The target was the competence protein TfoX from Bacteroidota, possibly a single domain of it.

Target sequence: MNQLDESGFIALTRMPNIGITLAEHLHEAGIKNPEEFRSIGSEKAFLRIQALMPDACLSQLYALEGAIQGIRWHSLDHGRKEELRFFYNQLNPSSL

Starting nanobody (VHH), numbered sequentially along the chain: EVQLVESGGGLVQAGGSLRLSCVASGIIIDDHVMAWYRQPPGNERDWVATIVGDVTGYADSVKGRFTVSRDNAKNTLYLQMNSLEPEDTATYYCWDYEERIWGQGTLVTVSS

Co-folded model of the target and the binder:
Amino acid sequence: MNQLDESGFIALTRMPNIGITLAEHLHEAGIKNPEEFRSIGSEKAFLRIQALMPDACLSQLYALEGAIQGIRWHSLDHGRKEELRFFYNQLNPSSL
Amino acid sequence: EVQLVESGGGLVQAGGSLRLSCVASGIIIDDHVMAWYRQPPGNERDWVATIVGDVTGYADSVKGRFTVSRDNAKNTLYLQMNSLEPEDTATYYCWDYEERIWGQGTLVTVSS
């Protein structure tokens, strides 16, 4: 019943690539609105989500980055996708 | 210089409780994403619990029995383990997602 939380959630779902499920994941990770999301960035937002929900996948990281850039994630630059994949692969602590 | 050191492991009977500590040095963990993992004998490390600011998450097998918390004044991560079962027997490790470092682990043995 928090009106700010409802408003922030709706604003998140209006970003490219961000549907209800990913907006819920952002909220569960303590990221309540687009301003907080842009401030934390795609990599740290994804880190929080994956740390709480280990099933989180690389395509969700791409979706988050595209949302910040205001583009569909399929349109992400190749170099940026490579950076994100490297970041994603470094998050698997069970391989250590 | 940066390290995590777990302690509090030991032998406990089924139904018992233990509190594990993970003391960080060389870094301040106040806002870090931290987790506990465990490695049962002869098996891979499994996720147990995560803390992100005020938010916590748990593996299904430990929900309702284990609680992760943090004491910023002591730069320490805790895992309170209640209603322990023999299946909880493992070496428990703390993990800092931001520094990408493990502790050395502390052994928990639960006897029936």

All structures and binding effects described here came from computation, not measurement.

The predicted effect of G57D+Y97S on binding was a large reduction relative to the starting design, which served as the initial reference. In the binder, Y97 of CDR3 had rested against target L47 and A51, while G57 of CDR2 had grazed target L52. The mutant could not be placed reliably, but serine presumably gave up the ring's nonpolar packing, and aspartate may have brought a charge too near the leucine.

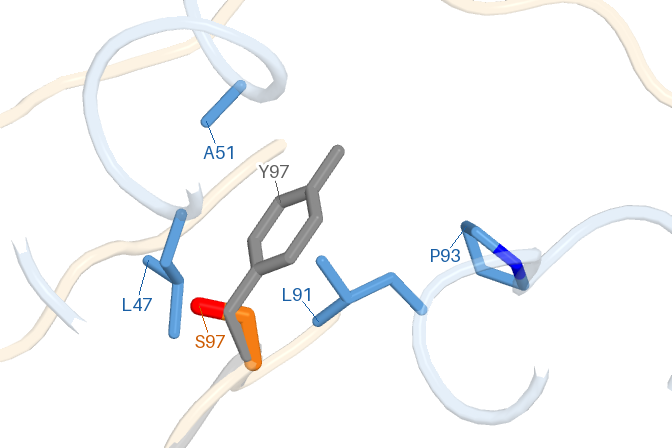
Y97S overlaid on the reference pose, with the old side chain in gray, the new one in orange and target L47, A51, L91 and P93 in blue. Dashes in these pictures mark polar contacts in a single prediction; some don't hold up in repeat predictions, and the text doesn't count them.

Against the target, V52Y+W95F was predicted to perform worse than the reference. Binder V52, in CDR2, had contacted target R48 and L52, and binder W95, in CDR3, had lain against target P93. No dependable binding mode emerged. Tyrosine may have been too bulky for the valine's site, or phenylalanine too small to cover the proline.

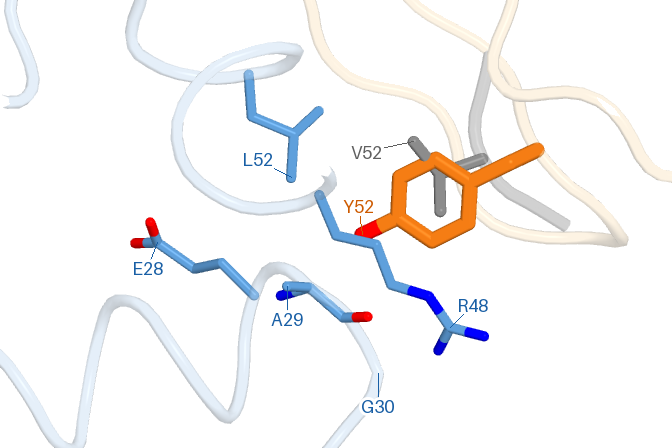
V52Y with target E28, A29, G30, R48 and L52.

The T50I+Y97R mutant was expected to lose much of the reference's affinity. Binder T50, in CDR2, had hydrogen-bonded to the backbone of target A51 and packed against both A51 and L52. The mutant's geometry was uncertain, but isoleucine lacks threonine's hydroxyl, and a flexible, charged arginine seemed a poor replacement for the ring beside target L47 and A51.

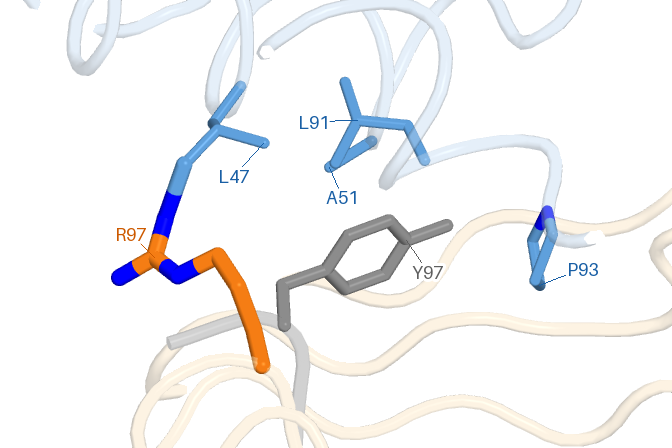
Y97R with target L47, A51, L91 and P93.

Applied to the reference, W95M+R100H disfavored modelled binding. The original CDR3 residues had met target P93 and Q90, respectively. Methionine offers no flat aromatic face to a proline, and histidine has less reach than arginine, although without a trustworthy pose both explanations remained tentative.

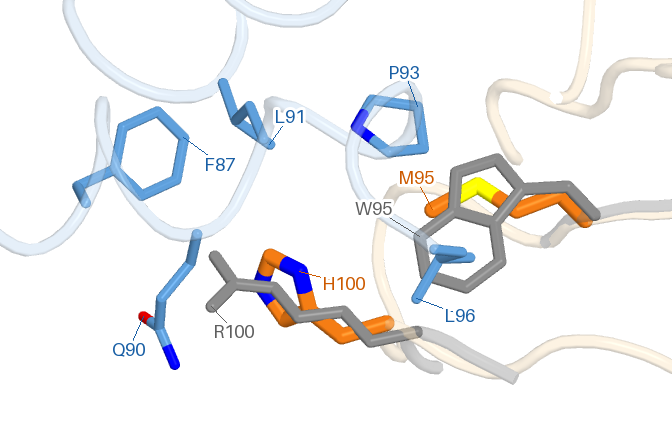
W95M+R100H with target F87, Q90, L91, P93 and L96.

With V33I+T50M included, the binder was predicted to underperform the reference by a wide margin. Binder V33, in CDR1, had touched target L47, and binder T50 had bonded to the backbone of target A51. The new complex was poorly defined. Both substitutions added bulk at existing contacts and one removed a hydroxyl, so crowding or lost hydrogen bonding could have contributed.

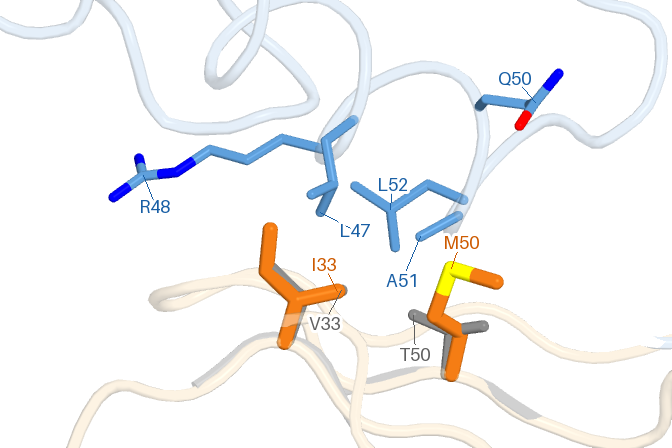
V33I+T50M overlaid on the reference pose, with target L47, R48, Q50, A51 and L52.

Due to V52W+T56W, the computed interaction was severely undermined relative to the reference. Binder V52 had sat against target R48 and L52, whereas binder T56 had only brushed that leucine. Two indole rings were probably more than this stretch of CDR2 could accommodate, though no reliable structure was available to show it.

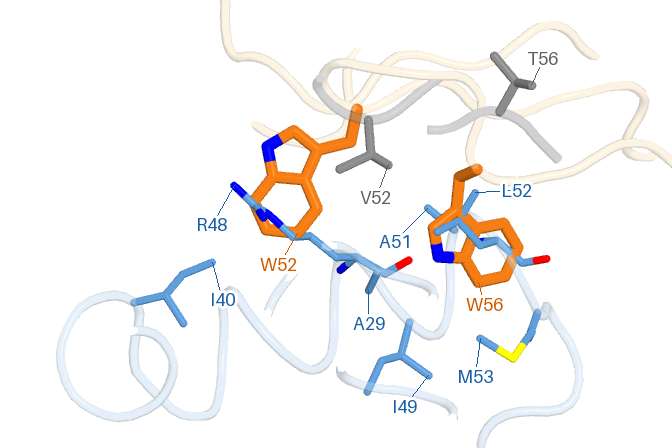
V52W+T56W overlaid on the reference pose, with target A29, I40, R48, I49, A51, L52 and M53.

Judged against the reference, the predicted effect of V55I+E99R on binding was an improvement. In CDR2, I55 kept the valine's contact with target L52 and also reached target A29. Binder position 99, in CDR3, made no persistent target contact before or after. Extra nonpolar packing was thus a plausible cause, but the charge reversal was not tested separately. This mutant became the reference, and both substitutions were carried forward.

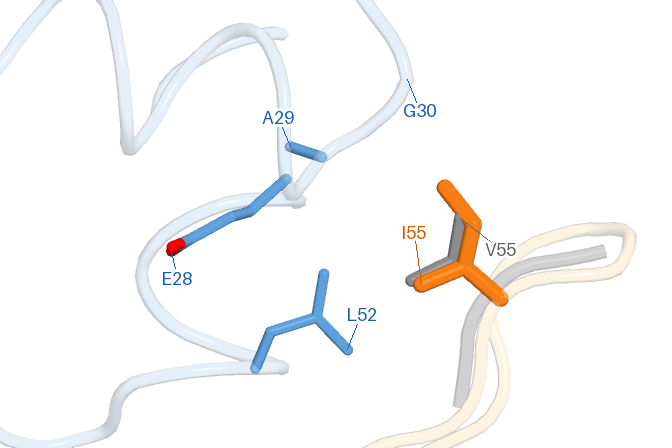
V55I with target E28, A29, G30 and L52.

The G57L+E98L mutant performed far worse than the new reference in the predictions. Binder E98, in CDR3, had formed a salt bridge with target K44, which leucine cannot make, and binder G57 had lain at the edge of target L52. The mutant's placement was unresolved, leaving it unclear whether the lost charge or the bulk replacing glycine mattered more.

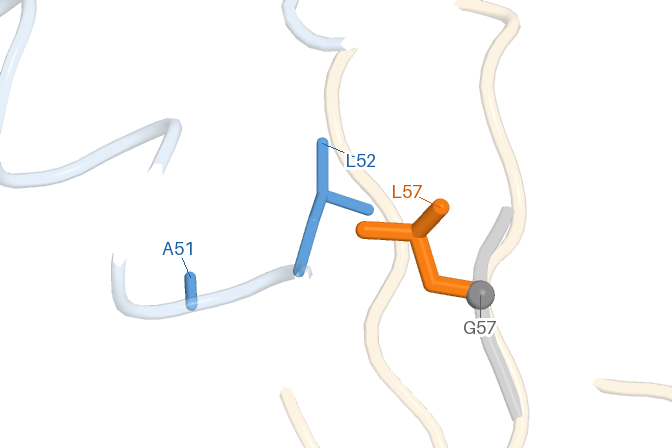
G57L overlaid on the reference pose, with target A51 and L52.

The T50S+G57V mutant was expected to lose affinity relative to the reference. Binder S50 preserved the hydrogen bond and packing with target A51 but no longer reached target L52, which binder V57 now contacted. Elsewhere, binder R100 gained target F87, while binder V33 parted from target L47 and framework W47 from target L52. Keeping the hydrogen bond was apparently insufficient when the surrounding packing shifted.

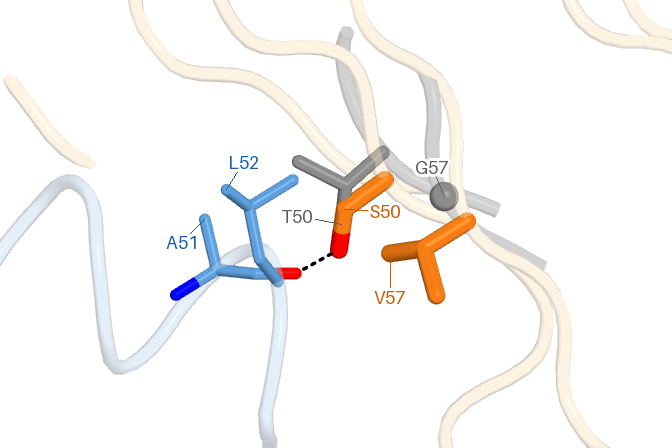
T50S+G57V with target A51 and L52.

Introduced into the reference, W95H+R100K was computed to disfavor binding. Binder H95 still met target P93, and binder K100 still touched target Q90 but lacked the hydrogen bond that arginine had made to it. Binder V52 also lost target L52. New framework contacts, R45 against target L96 and a W47 hydrogen bond to the backbone of target A51, seemingly failed to offset these losses and the smaller ring.

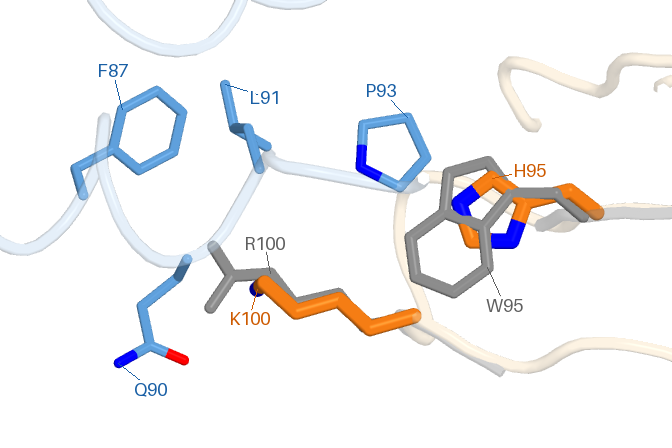
W95H+R100K with target F87, Q90, L91 and P93.

As long as it carried T50P+G57L, the binder was predicted to underperform the reference. Binder P50 retained packing with target A51 and L52 but lost the backbone hydrogen bond, while binder L57 settled against target L52. Binder V33 gained target R48, binder R45 gained target L96, and binder W47 bonded to the backbone of target A51. The added contacts did not explain the decline, which might have reflected the missing threonine bond or backbone strain.

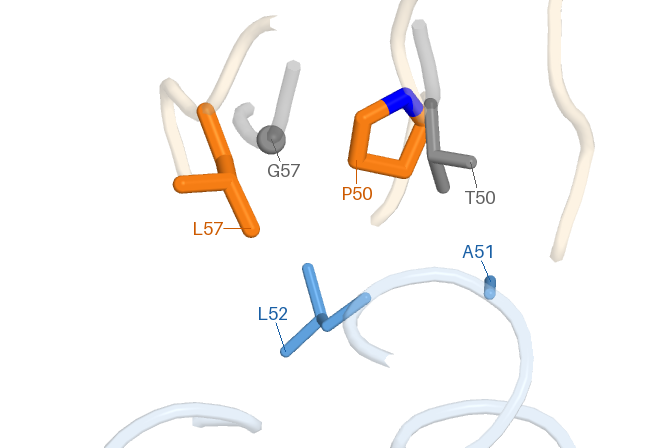
T50P+G57L with target A51 and L52.

Owing to T56S+Y97H, the modelled interaction was much weaker than that of the reference. Binder T56 had made only marginal contact with target L52, whereas binder Y97 had covered target L47 and A51. The smaller, more polar histidine was therefore the likelier cause, although the substitutions were not separated and no convincing pose was found.

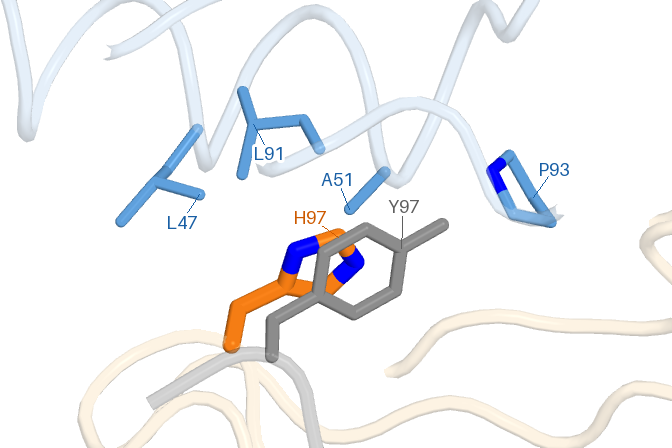
Y97H with target L47, A51, L91 and P93.

The effect of Y97L+E98S on predicted binding was a large reduction from the reference. The pair removed both the ring lying on target L47 and A51 and the salt bridge to target K44, and left the binding mode uncertain. Together with the earlier replacements of binder Y97, this suggested that hydrophobicity alone might not substitute for tyrosine's shape.

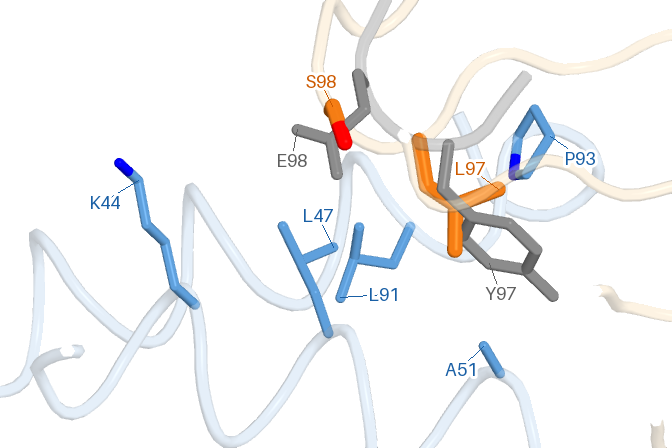
Y97L+E98S with target K44, L47, A51, L91 and P93.

Against the target, I55L+W95Y was computed to perform far worse than the reference. Binder L55 still contacted target A29 and L52, and binder Y95 still met target P93; only the packing of framework W47 against target L52 disappeared. The contacts hardly accounted for so large a drop, which may have arisen from finer differences in side-chain fit.

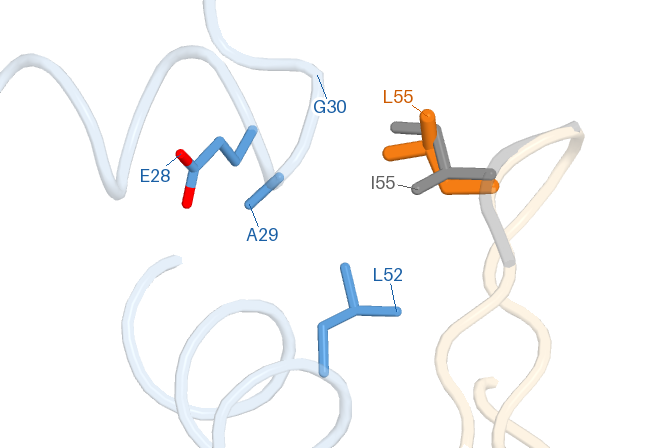
I55L with target E28, A29, G30 and L52.

The V52I+E98M mutant was predicted to gain affinity over the reference. Binder I52 maintained the contacts with target R48 and L52 using a slightly larger branched side chain. Binder M98 exchanged the salt bridge to target K44 for packing against target L47, and framework W47 acquired a hydrogen bond to the backbone of target A51. The salt bridge thus appeared dispensable in this setting, though neither substitution could be credited alone. Both were retained in the reference.

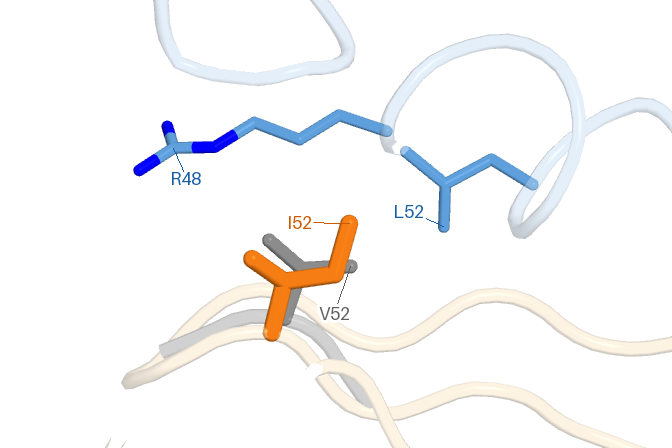
V52I with target R48 and L52.

Applied to this updated reference, T50R+I55Y strongly disfavored predicted binding. Binder T50 had engaged target A51 and L52, including the backbone hydrogen bond, and binder I55 had spanned target A29 and L52. The mutant could not be positioned with confidence, but two much larger side chains plausibly overfilled the space around the leucine.

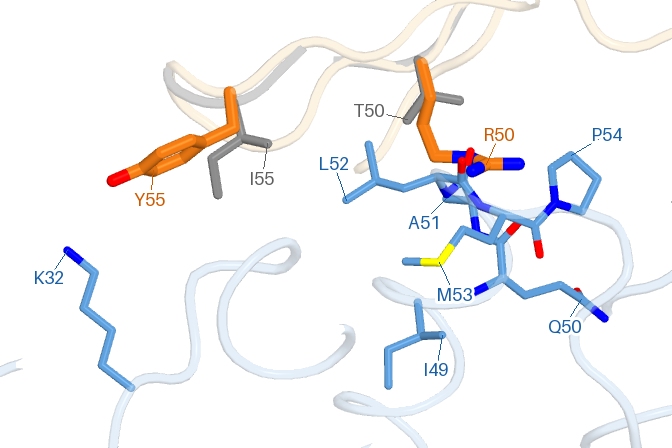
T50R+I55Y overlaid on the reference pose, with target K32, I49, Q50, A51, L52, M53 and P54.

The best design overall was V52I+V55I+E98M+E99R. It was predicted to bind far better than the starting nanobody, with moderate confidence in the modelled interface.

Final sequence: EVQLVESGGGLVQAGGSLRLSCVASGIIIDDHVMAWYRQPPGNERDWVATIIGDITGYADSVKGRFTVSRDNAKNTLYLQMNSLEPEDTATYYCWDYMRRIWGQGTLVTVSS

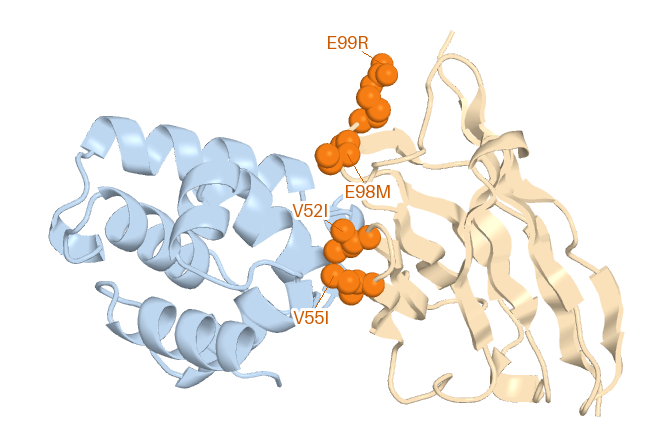
The final complex, with the target in pale blue, the binder in pale orange and the side chains of V52I+V55I+E98M+E99R as orange spheres.

Overall, the predictions favored closely fitted, largely nonpolar packing on two helical patches of the target, although paired substitutions made each positional preference an inference. On the patch from target L47 to L52, the binder did best with threonine at position 50, supplying both packing and a bond to the target backbone, and with β-branched isoleucines at 52 and 55, the latter extending to target A29. Tyrosine at binder position 97 and methionine at 98 covered target L47, supported by binder V33, while framework W47 engaged target A51, L52 and P54. On the patch around target Q90 and P93, the preferred binder residues were tryptophan at 95, joining framework Y37 and W102 against the proline, and a hydrogen-bonding arginine at 100. Binder R99 was retained without a clear interface role.

The predictions argued against replacing binder T50, G57, W95, Y97 or R100, since every mutant that did so fell behind, as did both that altered T56. They likewise disfavored mutants with aromatic residues at binder positions 52 or 55, leucine at 55, or leucine or serine at 98. The favored route was modest aliphatic growth around target L47 and L52, with the existing aromatic contacts and hydrogen bonds left in place.